Mutating a minibinder against an Acidobacteriota cupin

A histidine on a strand of the target is the landmark of this site, with more histidines in a neighbouring loop and a leucine-rich helix near the N-terminus. The target is a cupin domain-containing protein from Acidobacteriota, possibly just one domain of it, and the binder is a 91-residue helical minibinder.

Target sequence: MKRRHLALLFAALQARAQSPALPSKTYKYEELPVRPSGNGQNKSRPVLDGKTHTGFRVEMHETELGAGLAPHPPHKHVHEEMVIVNEGTLEVTIGTAVSTLGAGSVAYIESNIEHGWRNTGKTRARYYVLTLRG

Starting binder: SWPKEMKELLKLAYNDVMDVAKDPDLKKMAKKKYRKAMKAINKMIKGGYTDDEANYFFDLLEDAVALFAFIFKKWEKDLDENGGGGKKKNQ

In silico complex, binder last:
Amino acid sequence: MKRRHLALLFAALQARAQSPALPSKTYKYEELPVRPSGNGQNKSRPVLDGKTHTGFRVEMHETELGAGLAPHPPHKHVHEEMVIVNEGTLEVTIGTAVSTLGAGSVAYIESNIEHGWRNTGKTRARYYVLTLRG
Amino acid sequence: SWPKEMKELLKLAYNDVMDVAKDPDLKKMAKKKYRKAMKAINKMIKGGYTDDEANYFFDLLEDAVALFAFIFKKWEKDLDENGGGGKKKNQ
């Protein structure tokens, strides 16, 4: 069986991706866990990761991104994303379109569209990321 | 630990893919995706990353696994159509 190792790797990824059904509940900001980056310039707050009543997986977190930083290089993937800016400035690139978003602004990113974002401001940016994973 | 176990499985799966892949363009793509996924796993082992970074690291892993699965599916199809593929020399 030539793909035994791939099968084990896939199973490990699937086990990691398992998500419980989402309950009806509130998430108070001050009670969210905080995950700092190794250098302390960024942090994130997981909010929820679970399945809707149709089995559709949704994950949500908030990020504080230091001035001038991007969380990672631009990329694409099959899942869709939304970014909701709470504070500061976020330059979002989707395909070739570049937009600068302030507080209250939203980006939606279709499946398999190259995208990325960076804090082009002089203060921190805070934003929610909502991933729509199916 | 989970990241170290994933690292070992990724190495082994990559070696298996390179043993069966015949298309040089697919081999080149597999190597590129493998290198990106391995860098991501190494960063997960080191620790200290945000949820944005975690999602990115898993996306790189899933991207590599998808290509590896495609290469194996192509190899299995070639074996079925050619009665055992190009590696059946001893039979």
């Amino acid at each position: 069986m030539k793909r035994r190792h791939l099968a084990l790797l896939f199973a490990a990824l699937q086990a990691r991706a398992q998500s419980p059904a989402l309950p009806s509940k509130t998430y108070k900001y001050e009670e969210l866990p905080v995950r700092p980056s190794g250098n302390g310039q960024n942090k994130s707050r997981p909010v929820l990761d679970g399945k809707t009543h149709t089995g559709f997986r949704v994950e949500m977190h908030e990020t504080e991104l230091g001035a001038g930083l991007a969380p990672h290089p631009p990329h694409k993937h099959v899942h869709e994303e939304m970014v909701i800016v709470n504070e500061g400035t976020l330059e979002v690139t989707i395909g070739t379109a570049v937009s600068t978003l302030g507080a209250g602004s939203v980006a939606y990113i279709e499946s398999n569209i190259e995208h990325g974002w960076r804090n082009t401001g002089k203060t921190r940016a805070r934003y929610y990321v909502l991933t729509l994973r199916g | 630990s989970w990241p170290k176990e994933m690292k070992e499985l990724l190495k082994l799966a990559y070696n298996d893919v390179m043993d069966v892949a015949k298309d040089p363009d697919l081999k080149k793509m597999a190597k590129k995706k493998y290198r990106k996924a391995m860098k991501a796993i190494n960063k997960m082992i080191k620790g200290g990353y945000t949820d944005d970074e975690a999602n990115y690291f898993f996306d790189l892993l899933e991207d590599a696994v998808a290509l590896f699965a495609f290469i194996f599916k192509k190899w299995e199809k070639d074996l079925d159509e050619n009665g055992g593929g190009g590696k059946k020399k001893n039979q």

That histidine is target H61, touched by binder D51 and D52. Each step mutates the parent, meaning the best binder so far. The structures, and whether binding rises or falls, are computational predictions that no measurement has confirmed.

1. Y56N and F72Y change two aromatics on binder helix 3. Y56 lies against target H72, P73 and H75, and F72 against target K2, R3 and L6. Computed binding goes down sharply, and the variant has no reliable bound structure. Asparagine may be too small to cover the histidine loop, though either mutation could be responsible.

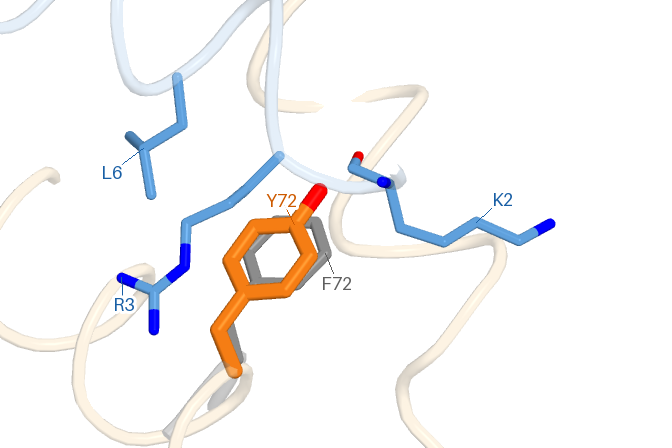
F72Y overlaid on the parent's pose, with the old side chain gray, the new one orange, and target K2, R3 and L6 blue. Dashes in these pictures mark polar contacts in a single prediction; a bond that most other predictions lack is treated as absent in the text.

2. N55Y and L61V are also on helix 3, where N55 hydrogen-bonds to target E59 and L61 touches target L13. The pair is predicted to destabilize the complex. The tyrosine bonds to target D49 and rests on E59, H61 and R133, while the valine still reaches target L13. These contacts may not repay the loss of the original hydrogen bond and some hydrophobic bulk.

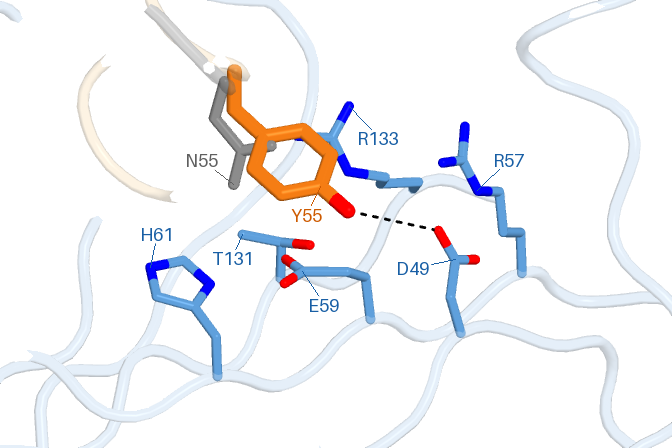
N55Y among target D49, R57, E59, H61, T131 and R133.

3. D52N and E76L each remove a negative charge from helix 3. D52 hydrogen-bonds to target H61, T63 and Y127, and E76 forms a salt bridge with target R3. A large drop in computed binding follows, with no dependable pose to inspect. Asparagine turns an acceptor oxygen into a donor group and leucine cannot form a salt bridge, so both are plausible causes.

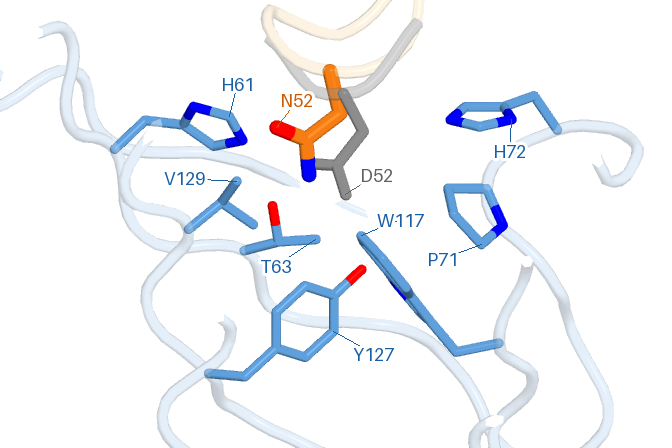
D52N superimposed on the parent's pose, with target H61, T63, P71, H72, W117, Y127 and V129.

4. D59S and W75Q replace helix 3 residues that touch target H77 and K2, respectively. Computed binding is about unchanged, and the parent stays. The serine hydrogen-bonds to target H75 and keeps H77, the glutamine finds no lasting partner, and binder N55 loses its bond to target E59. Either both positions are tolerant or the gains and losses cancel.

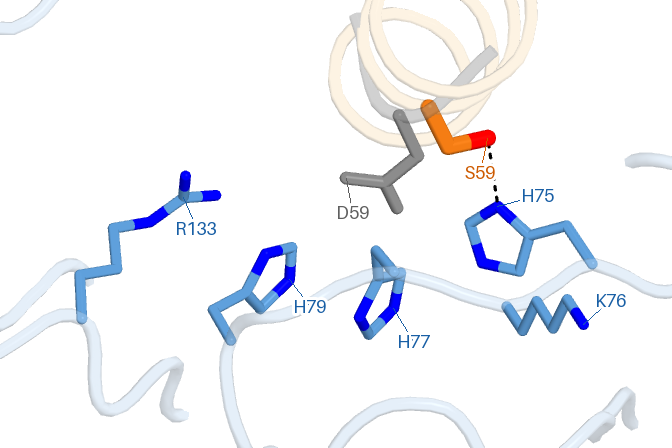
D59S beside target H75, K76, H77, H79 and R133.

5. On helix 1, L9V and L12F alter leucines facing the target's helix: binder L9 meets target L8 and L9, and binder L12 meets target H5. Computed binding goes down. Both positions keep their partners and the valine adds target H5, but binder A13 and F68 lose target L6. This suggests a less favorable seating of the helices.

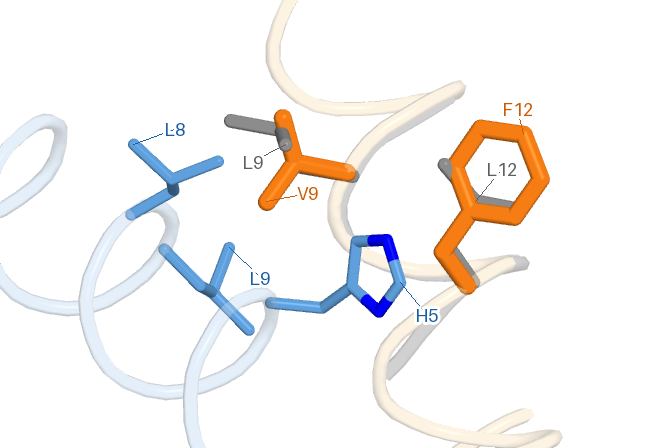
L9V and L12F facing target H5, L8 and L9.

6. V20H changes a helix 1 contact with target K2, and T50S trims a loop residue lying on target N42, K43 and S44. Together they are predicted to destabilize the complex. The histidine keeps K2, but the serine only grazes target S37 and S44, and binder G48 loses its backbone bond to target G38. The threonine's methyl group may help seat this loop.

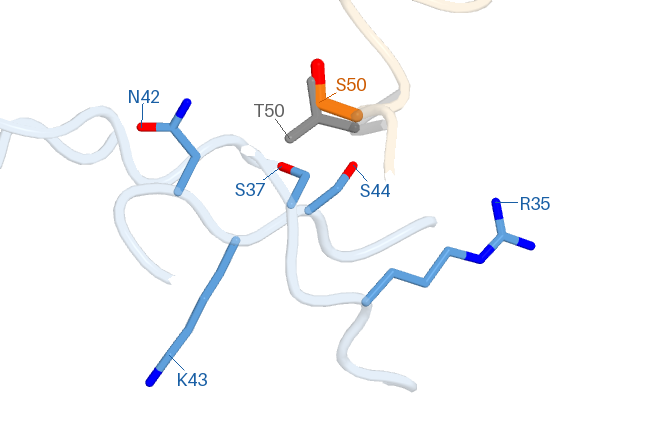
T50S near target R35, S37, N42, K43 and S44.

7. D59L is paired with F72Y, at positions touching target H77 and target K2, R3 and L6, respectively. Computed binding falls. The leucine contacts target H77 and H79, and the tyrosine adds a bond to the backbone of target K2, while binder A13 loses target L6. The contacts do not clearly explain the decline. Since F72Y permits a defined pose here, Y56N becomes the stronger suspect in step 1.

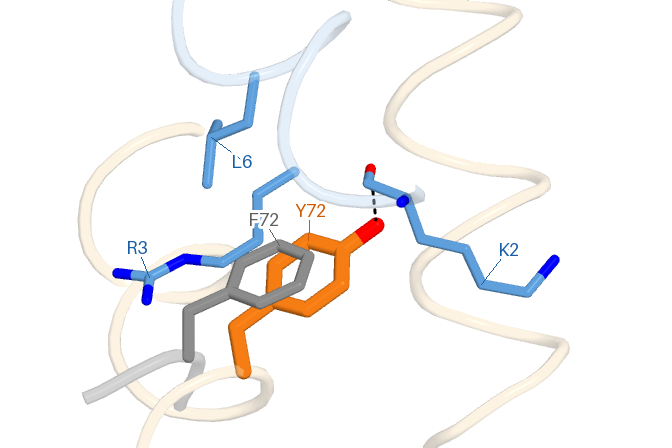
F72Y against target K2, R3 and L6.

8. A13F and A69V enlarge two alanines. A13, on helix 1, fits against target H5 and L6, while A69, on helix 3, just brushes that same leucine. The prediction is a less stable complex. The phenylalanine meets target L6 and L9 and the valine stays marginal, but binder F58 and F68 lose target L13 and L6, respectively. The added bulk may wedge the helices apart.

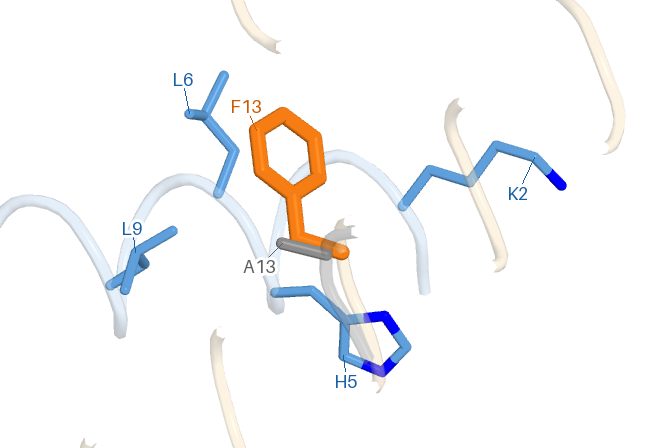
A13F with target K2, H5, L6 and L9.

9. A13H changes that alanine beside target H5 and L6 again, and F72D replaces the ring covering target K2, R3 and L6. Computed binding goes down. The histidine touches target L6 and L9, whereas the aspartate makes little contact despite the basic residues nearby. Binder F68 again loses target L6, which fits crowding at position 13, although removing the ring could matter as much.

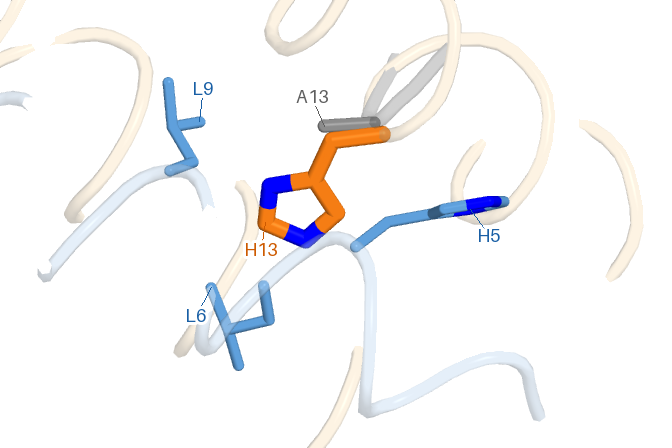
A13H next to target H5, L6 and L9.

10. E53P and D59N fall on helix 3, where E53 skims target P71 and H72 and D59 rests on target H77. They are predicted to destabilize the complex severely, and no trustworthy pose emerges. Proline is the likelier cause, since it restricts the backbone right beside binder D51 and D52, and position 59 has already accepted serine.

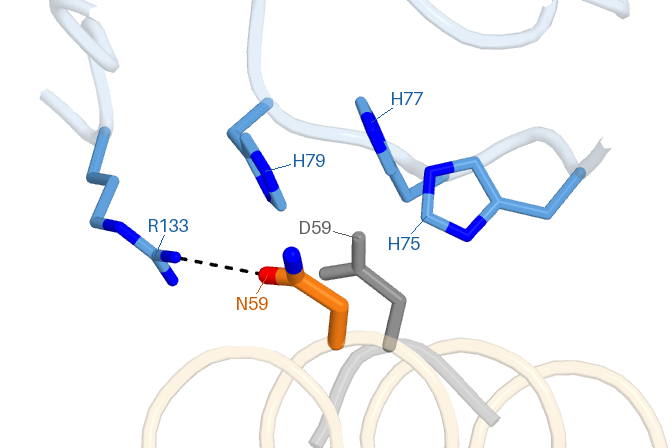
D59N with target H75, H77, H79 and R133.

11. G48W adds a side chain to the loop glycine whose backbone bonds to target G38, and D59Y replaces the aspartate on target H77. Computed binding holds roughly level, so neither is kept. The tryptophan preserves the bond and touches target P36, which also gains a backbone bond from binder Y49. The new tyrosine lies on target H75 and K76. Extra contacts evidently need not improve the prediction.

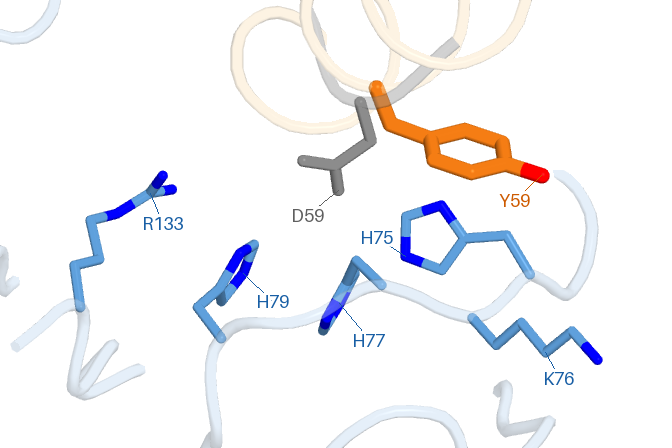
D59Y alongside target H75, K76, H77, H79 and R133.

12. L9F enlarges the binder leucine on target L8 and L9, and D51E lengthens an aspartate at the start of helix 3. D51 forms a salt bridge with target R35 and bonds to target S44 through both backbone and side chain. Computed binding drops. The phenylalanine keeps both leucines, and the glutamate keeps the salt bridge but loses the side-chain bond to S44. Aspartate's shorter reach may suit this spot, though the two mutations are not separated.

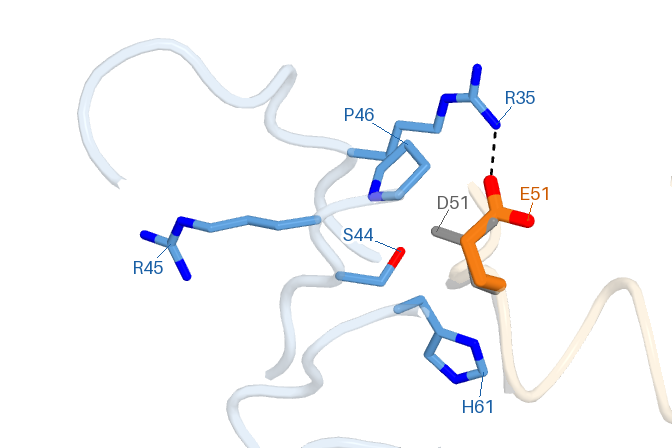
D51E among target R35, S44, R45, P46 and H61.

13. D16T alters the helix 1 residue that hydrogen-bonds to target H5, and Y56N removes the ring on target H72, P73 and H75. The pair is predicted to destabilize the complex greatly, and the binder cannot be placed with confidence. Both variants carrying Y56N behave this way, which implicates the tyrosine without isolating it.

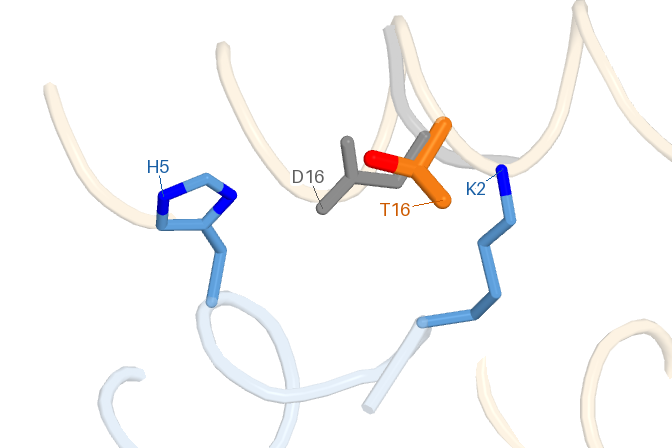
D16T overlaid on the parent's pose, near target K2 and H5.

14. M6L changes a helix 1 methionine lying on target L9 and L13, and Y49A shortens a loop tyrosine that only brushes target R35, P36 and S37. Computed binding goes up, and this variant becomes the parent. Neither new side chain makes much contact. Elsewhere, binder E53 and N55 gain hydrogen bonds to target S37 and R16, and binder L9 reaches target H5. Binder W2, A13 and G48 lose target R16, L6 and G38, respectively. The benefit is probably indirect, through a resettling of the binder.

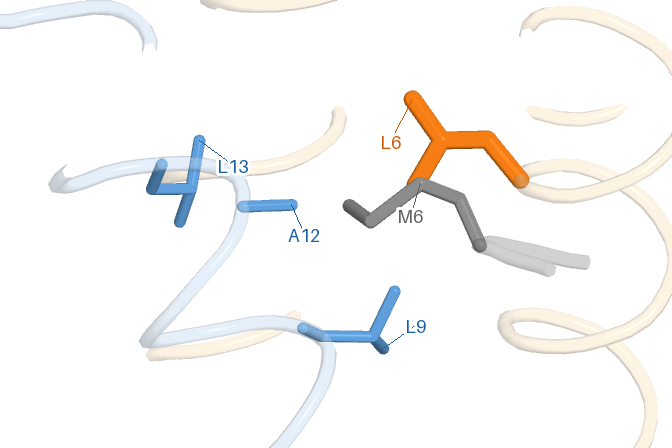
M6L with target L9, A12 and L13.

15. L61F and E62K are neighbours on helix 3. In the new parent both positions touch target L13, and L61 also meets target L9. The mutations are predicted to destabilize the complex. Those contacts persist, but binder E53 loses its bond to target S37 and binder V65 loses target L6. The ring may shift the helix, or the lysine may suit the arginine-bearing target helix poorly.

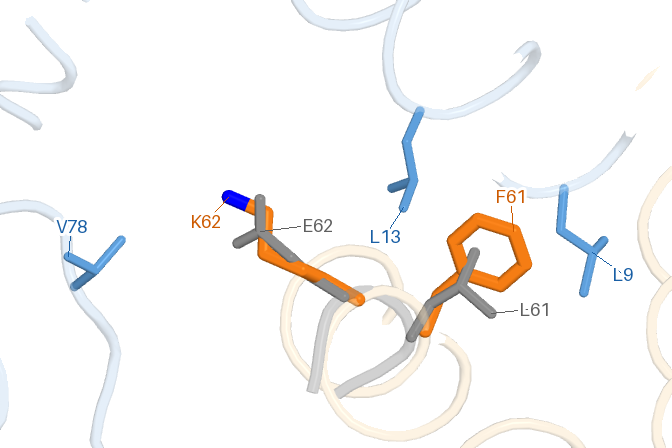
L61F and E62K beside target L9, L13 and V78.

16. A49K changes the loop alanine that skims target R35, P36 and S37, and F58D replaces a helix 3 ring resting on target R16. Computed binding declines. The aspartate forms a salt bridge with R16, the lysine has no stable partner, and binder D51 loses packing against target R35 and P46. An ion pair must pay to shed water, so it may be worth less here than a ring against arginine.

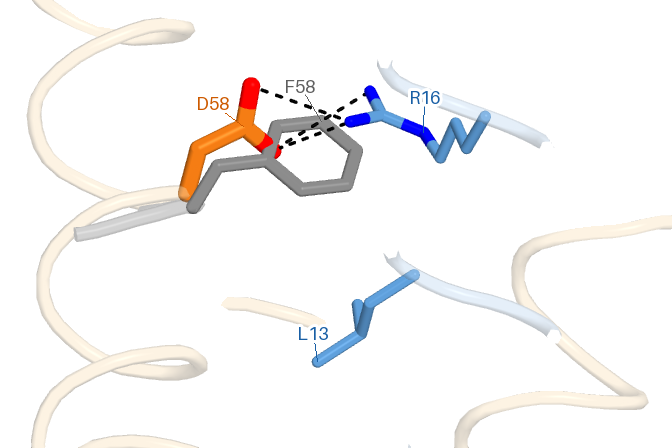
F58D near target L13 and R16.

17. L9T changes the helix 1 leucine now touching target H5, L8 and L9, and A54I enlarges a helix 3 alanine that scarcely reaches target R16. The pair is predicted to stabilize the complex, and both are kept. The threonine retains the same partners, the isoleucine lightly touches target R16 and R35, and binder L10 regains target L9. Subtle repacking is possible, but the contacts explain little, and the similarly shaped valine in step 5 argues against a simple size rule.

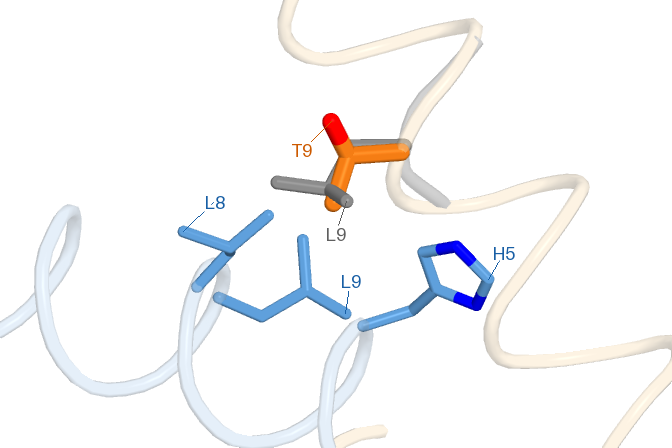
L9T facing target H5, L8 and L9.

The best design carries M6L, L9T, Y49A and A54I. Its computed binding is far above that of the start, and its interface is predicted with confidence.

Final binder: SWPKELKETLKLAYNDVMDVAKDPDLKKMAKKKYRKAMKAINKMIKGGATDDEINYFFDLLEDAVALFAFIFKKWEKDLDENGGGGKKKNQ

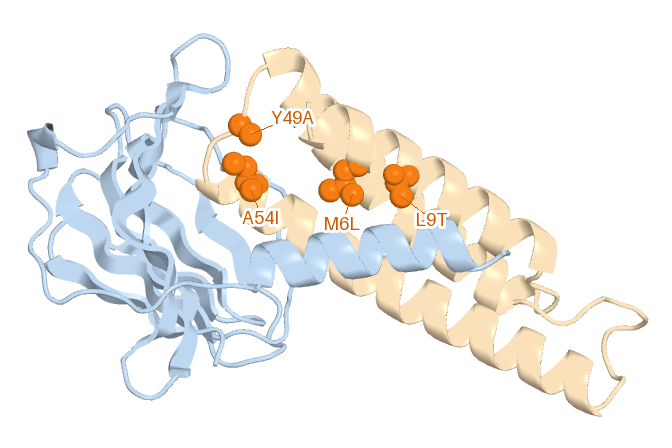
The whole final complex, with the target pale blue, the binder pale orange, and side chains that differ from the start as orange spheres.

Because every step pairs two mutations, the preferences of single positions are inferences. Around target H61, the predictions favor short acidic side chains: binder D51 for target R35 and S44, and binder D52 for target H61, T63 and Y127. Beside them they favor hydrogen-bonding residues at binder 53 and 55, threonine at 50, and aromatic rings at 56 and 58 to cover the target's histidine loop and R16.

Along the target's helix, the predictions favor a hydrophobic face made of binder L10, L12, L61, V65, F68 and F72, with position 13 kept small. Binder D16 and E76 supply polar partners for target H5 and R3. Binder positions 48, 59 and 75 appear to tolerate some variation.

The predictions argue against losing the ring at binder 56, altering either aspartate at 51 and 52, placing proline at 53, replacing the phenylalanines at 58 or 72 with acids, and adding bulk where the helices already meet. The predicted gains come from leaving the central contacts intact and adjusting the residues around them.